The target is a flavodoxin-like domain-containing protein from Actinomycetota, and the sequence here may be just one domain of it. The site joins an acidic loop to a helical surface where glutamates sit among hydrophobic side chains.

Target sequence: MARLLIVHHTVSPATRQLLEAVLEGARDDDIEGVEVRAEAALSATASDLLGADAVVLGTPANIGYMSGALKVFFDTVFYPAQGATEGLPYALYVHGDDDASGAVRSVESIAKGMGWRRHRPPVTVTGRPAARDREACWELGAVTALAALERA

The binder is a nanobody, which starts as: EVQLVESGGGLVQPGGSLRLSCAASGFTFSVYRMGWFRQAPGQEREFVAWISGRTGKTYYSDSAKGRFTISRDNAKNTVYLQMNSLKPEDTGVYFCAKGPRRPRYPELYISWGQGTQVTVSS

Modelled complex:
């Protein structure tokens, strides 16, 4: 059984809609053999990460950066996961008011330092999520669940 | 940008065969369910068949079962509908659709092709 870990900071109706779309895609019944675990960024552990075959990260864009909660997750797992997560496929979705680029750069910089592999381009959403934004997150969940299956 | 382009329609005598193709681009084809629908003049769009993205599961309407075969080639981003033993009531515009969730309901599909005309007449 492959495992997809979703580490998310969900603080608004917008971030909840994106998380729910990711979960629906990852848990689509056309995808078999993947266990999907969603953990709030402040609750996710190094054990959760070390058990994962792929990761989806979700964050609001806060003052040009990832959320503090997601940063806490990285701080928590950085040393315990050192050398153990090379090549781990990850994907990212970000919600912001008008510019998500700083949040994307901050996450990608740390993920690169951890040796993780960006599986798909990040999904960035500004304002109220439209149907196409929710579909992009659905697809992100589905393709990253398949990446977990391939790695396992 | 999502694009779906149907081809292969035409005029055929009853009992004949046609193979429809739908070339897809602008999305991750292999994770999406794909469907074929048809619409006769003055009628609502009617479900014909769908195929899952990964597992290859298929489902057919009662009118299509036994005569039509849906298939896909994920390497070519193409879905096909092989139509055999065609009847005049199969006449209509055939549409390819990208469907992530409930594949039998046309209102839940979010992207459609332009359609290809199939005419079955004696």
């Amino acid at each position: 059984m492959a495992r997809l870990l979703i580490v998310h900071h969900t603080v608004s109706p917008a971030t909840r809609q994106l998380l729910e779309a990711v979960l629906e895609g990852a848990r689509d019944d056309d995808i078999e053999g993947v266990e999907v675990r969603a953990e709030a960024a402040l609750s996710a552990t190094a054990s959760d990460l070390l058990g994962a075959d792929a990761v989806v990260l979700g964050t609001p864009a806060n003052i040009g950066y990832m959320s503090g909660a997601l940063k806490v997750f990285f701080d928590t797992v950085f040393y315990p996961a050192q050398g153990a997560t090379e090549g781990l496929p990850y994907a990212l979705y970000v919600h912001g008011d008008d510019d998500a680029s700083g949040a994307v750069r901050s996450v990608e910089s740390i993920a690169k330092g951890m040796g993780w592999r960006r599986h798909r381009p990040p999904v960035t959403v500004t304002g109220r999520p439209a149907a196409r934004d929710r579909e992009a997150c659905w697809e992100l969940g589905a393709v990253t669940a398949l990446a977990a299956l391939e790695r396992a | 940008e999502v694009q779906l382009v149907e081809s292969g329609g035409g005029l055929v005598q009853p009992g004949g065969s046609l193979r429809l193709s739908c070339a897809a681009s602008g999305f991750t084809f292999s994770v999406y369910r794909m469907g074929w629908f048809r619409q006769a003049p003055g009628q609502e769009r009617e479900f014909v068949a769908w195929i899952s993205g990964r597992t290859g599961k298929t489902y057919y309407s009662d009118s299509a079962k036994g005569r039509f075969t849906i298939s896909r080639d994920n390497a070519k981003n193409t879905v096909y509908l092989q139509m055999n033993s065609l009847k005049p009531e199969d006449t209509g515009v055939y549409f390819c659709a990208k469907g992530p969730r409930r594949p039998r309901y046309p209102e839940l599909y979010i992207s459609w092709g332009q359609g290809t005309q199939v005419t079955v007449s004696s």

Numbering runs sequentially along each chain, without an antibody scheme. The target's loop spans D28 to I31, and its helical surface includes E135, W138, E139, A142, V143 and L146. All structures and outcomes here are computed predictions, untested by experiment. Each mutant is built on the best design so far, the baseline, and compared with it.

## Mutant 1: V31F

The thing to know about V31F is that it weakens the predicted interaction. In the binder's CDR1 loop, V31 nestles against the target's W138, A142 and V143. With phenylalanine there is no reliable binding pose, which suggests the ring is too large for this spot.

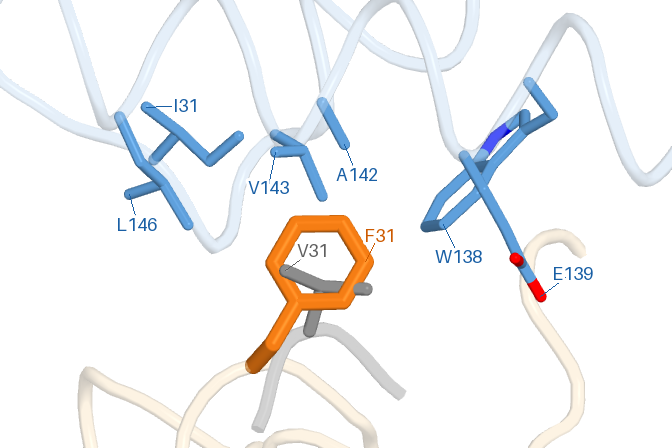
V31F near target W138, A142 and V143, with the old side chain in gray, the new one in orange and target residues in blue. Throughout, dashed lines are the polar contacts of just the one model drawn; only those that persist from model to model count as bonds in the text.

## Mutant 2: R54I

As a result of R54I, predicted affinity increases. In CDR2, R54 rests on target L146 and makes a backbone hydrogen bond to D30. Isoleucine lies against the target's D30 and I31 instead, where a compact hydrophobic group may fit better. Binder G53 and T55 lose their backbone bonds to D30, while R33 moves a salt bridge from target D29 to D30. R54I is carried forward.

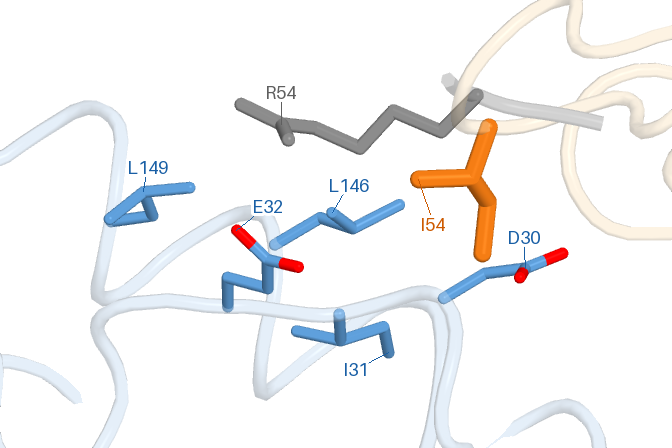
R54I beside target D30, I31 and L146.

## Mutant 3: F27L

I'd call F27L a heavy loser for predicted binding. F27 in CDR1 only grazes target E139, yet with leucine the nanobody cannot be placed with confidence. So faint a contact doesn't explain the loss, though the ring may support the shape of CDR1.

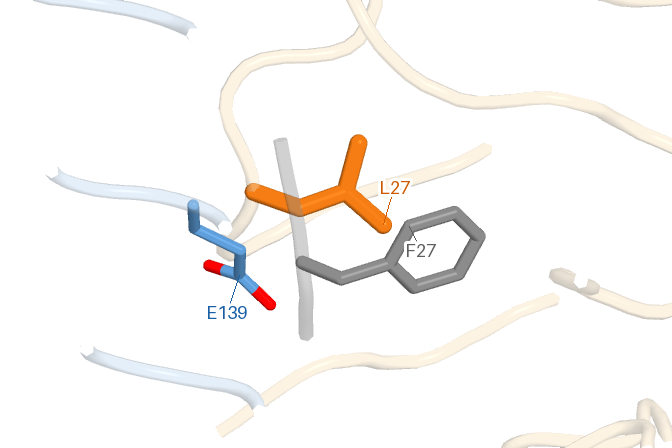
F27L beside target E139.

## Mutant 4: I54R, R101I and R102S

Together, I54R, R101I and R102S greatly weaken the modelled interaction. They undo the helpful replacement at 54 and remove the salt bridge from CDR3's R101 to target E24, while R102 has no consistent contact to lose. No dependable pose emerges, and the blame can't be divided among the three.

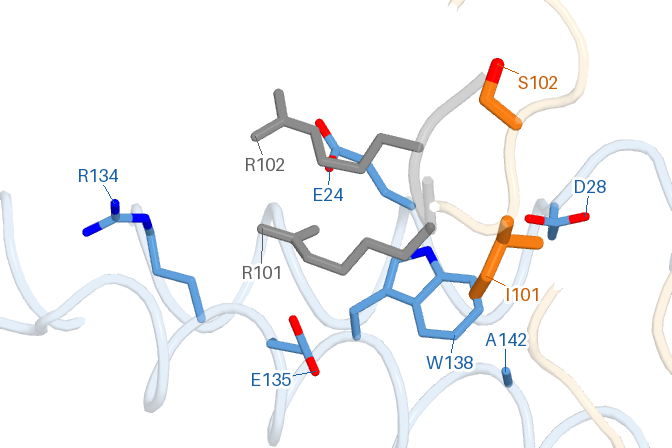
R101I and R102S, with the mutant laid onto the earlier design's pose, near target E24, D28 and W138.

## Mutant 5: R33Y and K98H

With R33Y and K98H, computed affinity falls sharply. R33 in CDR1 forms salt bridges with target D28 and D30, and K98 in CDR3 pairs with target E135. The mutant's pose is uncertain. Losing positive charge against both acidic patches is a plausible cause, though neither replacement is tested alone.

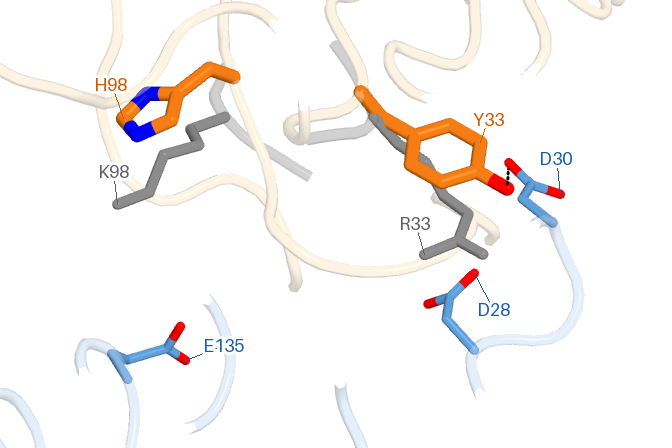
R33Y and K98H with target D28, D30 and E135.

## Mutant 6: S30I

I'd call S30I a winner for predicted binding. The CDR1 serine has no lasting contact, whereas isoleucine just brushes target L146. That seems too little to explain the gain, which may come from a better seating on the acidic loop: binder G53 and I54 gain backbone hydrogen bonds to target D30, and R33 switches from D30 back to D29. This becomes the baseline.

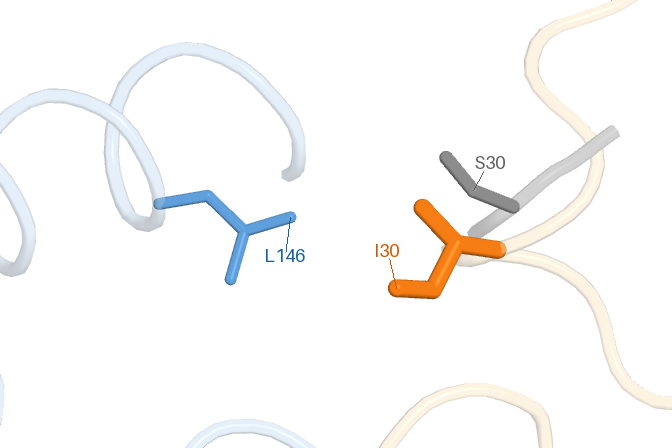
S30I beside target L146.

## Mutant 7: T55S and P103G

The thing to know about T55S with P103G is that the pair strengthens the predicted interaction. In CDR2, serine keeps threonine's backbone and side-chain hydrogen bonds to target D30, while giving up its packing there. Position 103 in CDR3 makes no regular contact before or after. Binder T28 also gains a backbone hydrogen bond to target E139. Either replacement could be responsible, and both are kept.

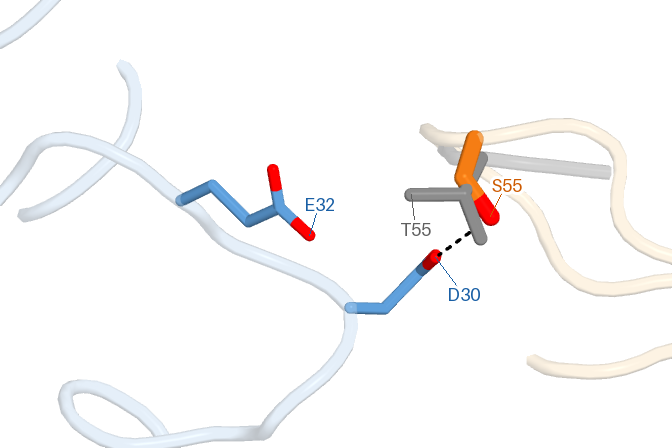
T55S beside target D30 and E32.

## Mutant 8: Y32H

As a result of Y32H, expected affinity decreases. Y32 in CDR1 hydrogen-bonds to target E135 and E139 and leans on W138 and E139. Histidine keeps the W138 contact and the E139 bond but seems too short to reach E135. Binder I110 also loses its contact with E135, and a new bond from T28 to target R120 evidently doesn't compensate.

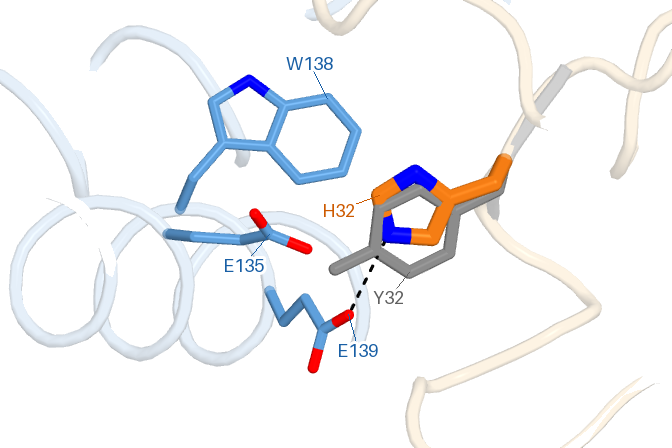
Y32H with target E135, W138 and E139.

## Mutant 9: T28Y

I'd call T28Y about neutral for predicted binding. T28 in CDR1 hydrogen-bonds to target E139 and sits against E139 and V143. Tyrosine gives up the hydrogen bonds but extends the packing to target R120, apparently an even trade. The baseline keeps threonine.

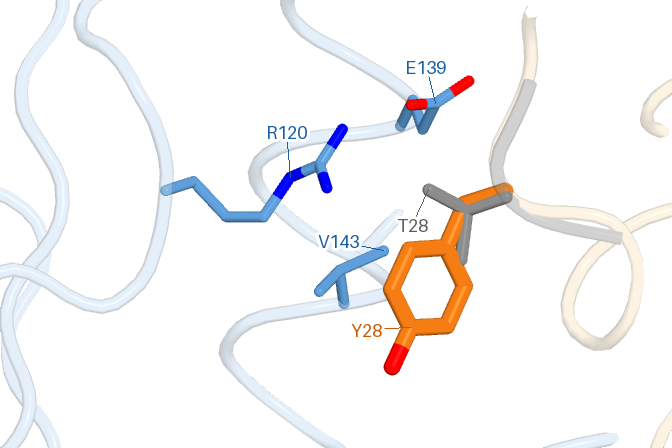
T28Y with target R120, E139 and V143.

## Mutant 10: S52K, R102S and L108E

The combination of S52K, R102S and L108E strengthens the modelled interaction. In CDR2, S52 hydrogen-bonds to target D30, while lysine lies along D30 and forms a salt bridge with D29. In CDR3, R102 has by now picked up its own bridge to D29, which serine gives up, and position 108 has no stable contact either way. Binder R101 also loses its bridge to target E24.

Lysine looks well matched to the acidic loop, but its effect isn't isolated. All three replacements enter the baseline.

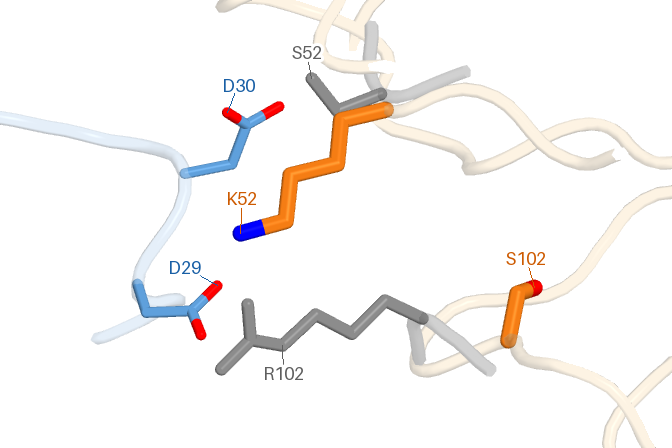
S52K and R102S with target D29 and D30.

## Mutant 11: S55G

As a result of S55G, predicted affinity drops steeply. Glycine loses the serine's hydrogen bonds to target D30, and neighboring I54 loses its backbone bond too. Binder R33 and K52 gain salt bridges to D30, and Y32 gains contact with target E135, but these apparently can't stand in for the hydrogen bonds. Glycine may also loosen CDR2.

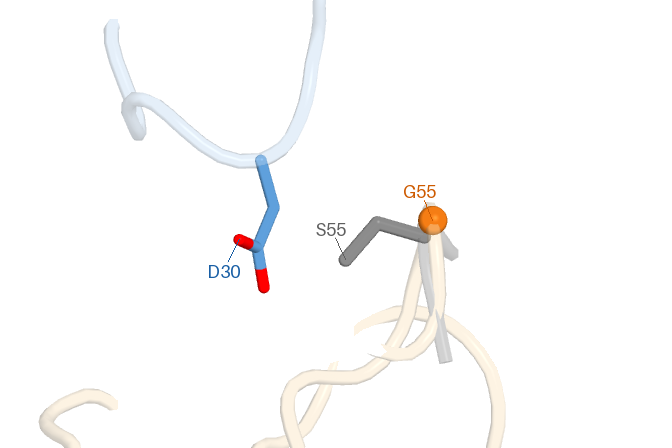
S55G beside target D30.

## Mutant 12: G53H

I'd call G53H a loser for computed binding. Histidine retains this CDR2 position's backbone bond to target D30, presses against that residue and adds a hydrogen bond to D28. CDR1 gains contacts with target R120 and L146 as well. However, K52 loses its salt bridge to target D29, and I54 comes off target I31. The added bulk probably displaces more valuable contacts than it makes.

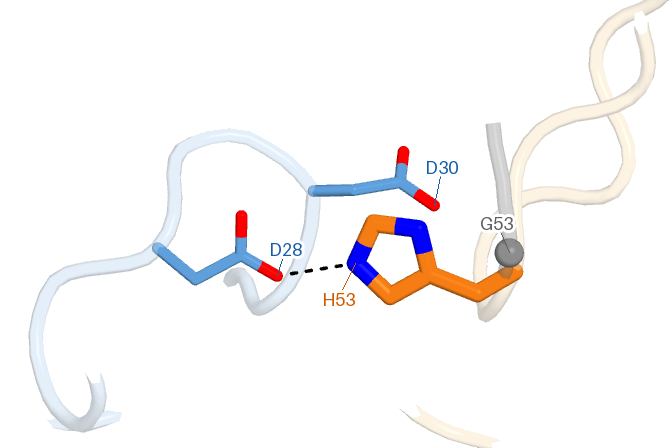
G53H with target D28 and D30.

## Mutant 13: G53Y and P100G

The thing to know about G53Y with P100G is that the pair severely weakens the predicted interaction. Tyrosine keeps the backbone bond to target D30 and adds packing against D30 and I31. In CDR3, glycine loses the proline's contact with target W138. Crowding at 53, the missing contact and a floppier CDR3 could each contribute.

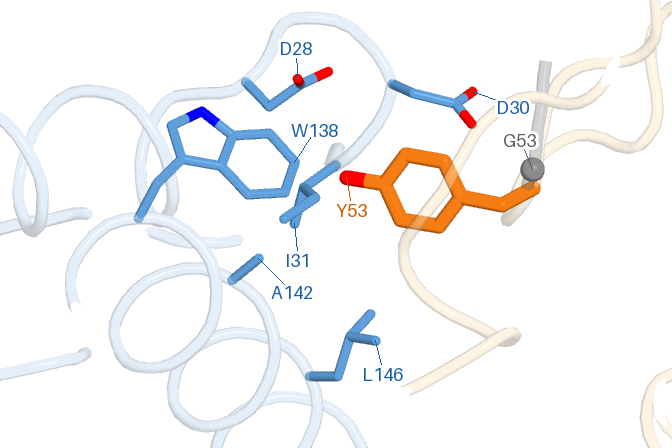
G53Y with target D30, I31 and W138.

## Mutant 14: K52G, S55H and P100A

With K52G, S55H and P100A, expected affinity decreases. Glycine at 52 forfeits the salt bridge to target D29 and scarcely reaches D30. Histidine at 55 trades serine's bonding pattern for a bond to the D30 backbone and contact with target E32. Alanine at 100 still meets target W138, and R33 now rests on D30. A poorer grip on the acidic loop is a likely cause, though no single replacement is isolated.

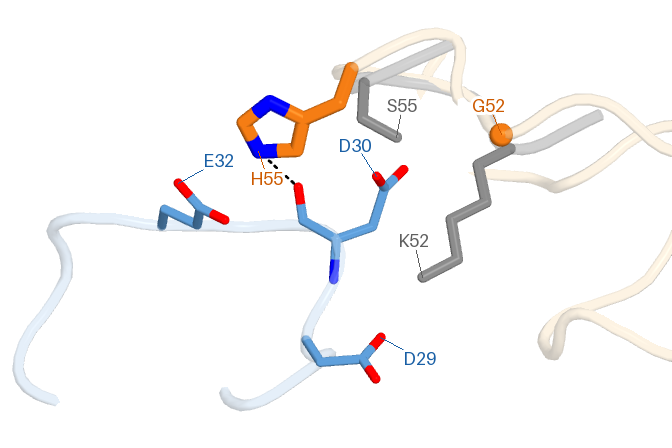
S55H and K52G with target D29, D30 and E32.

## Mutant 15: F27K and V31Y

I'd call F27K with V31Y a major loser for predicted binding. In the baseline, F27 skims target E139 and V31 fits against W138 and A142, but the mutant has no trustworthy pose. This agrees with the earlier CDR1 results, where losing the ring at 27 and adding one at 31 each hurt.

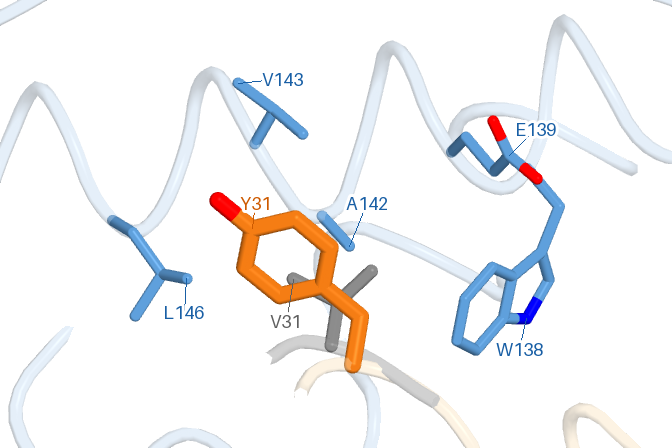
V31Y with target W138, A142 and V143.

## What this target wants

The best design overall is mutant 10, which carries S30I, S52K, R54I, T55S, R102S, P103G and L108E. Its predicted binding is far better than the starting design's, and its interface is modelled with confidence.

Final sequence: EVQLVESGGGLVQPGGSLRLSCAASGFTFIVYRMGWFRQAPGQEREFVAWIKGISGKTYYSDSAKGRFTISRDNAKNTVYLQMNSLKPEDTGVYFCAKGPRSGRYPEEYISWGQGTQVTVSS

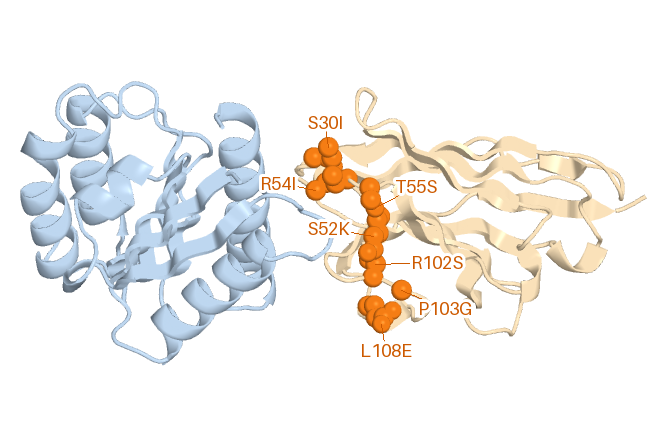
The final complex, with the target in pale blue, the binder in pale orange and side chains that differ from the start as orange spheres.

At the acidic loop, the predictions favor positive side chains at binder positions 33 and 52, facing target D28 and D29. They also favor a CDR2 that holds target D30 through hydrogen bonds, with glycine at 53, hydrophobic isoleucine at 54 and a small hydroxyl side chain at 55.

On the helical surface, they favor compact nonpolar residues, binder V31 and P100, against target W138, and isoleucine at binder position 30 near L146. The binder's Y32 spans target E135 and E139, while K98 supplies a positive charge opposite E135. Binder position 28 accepts either threonine or tyrosine.

The predictions argue against aromatic rings at binder positions 31 and 53, glycine at 55, histidine at 32 and removing the charges at 33 and 98 together. They also favor keeping F27, even though it hardly meets the target.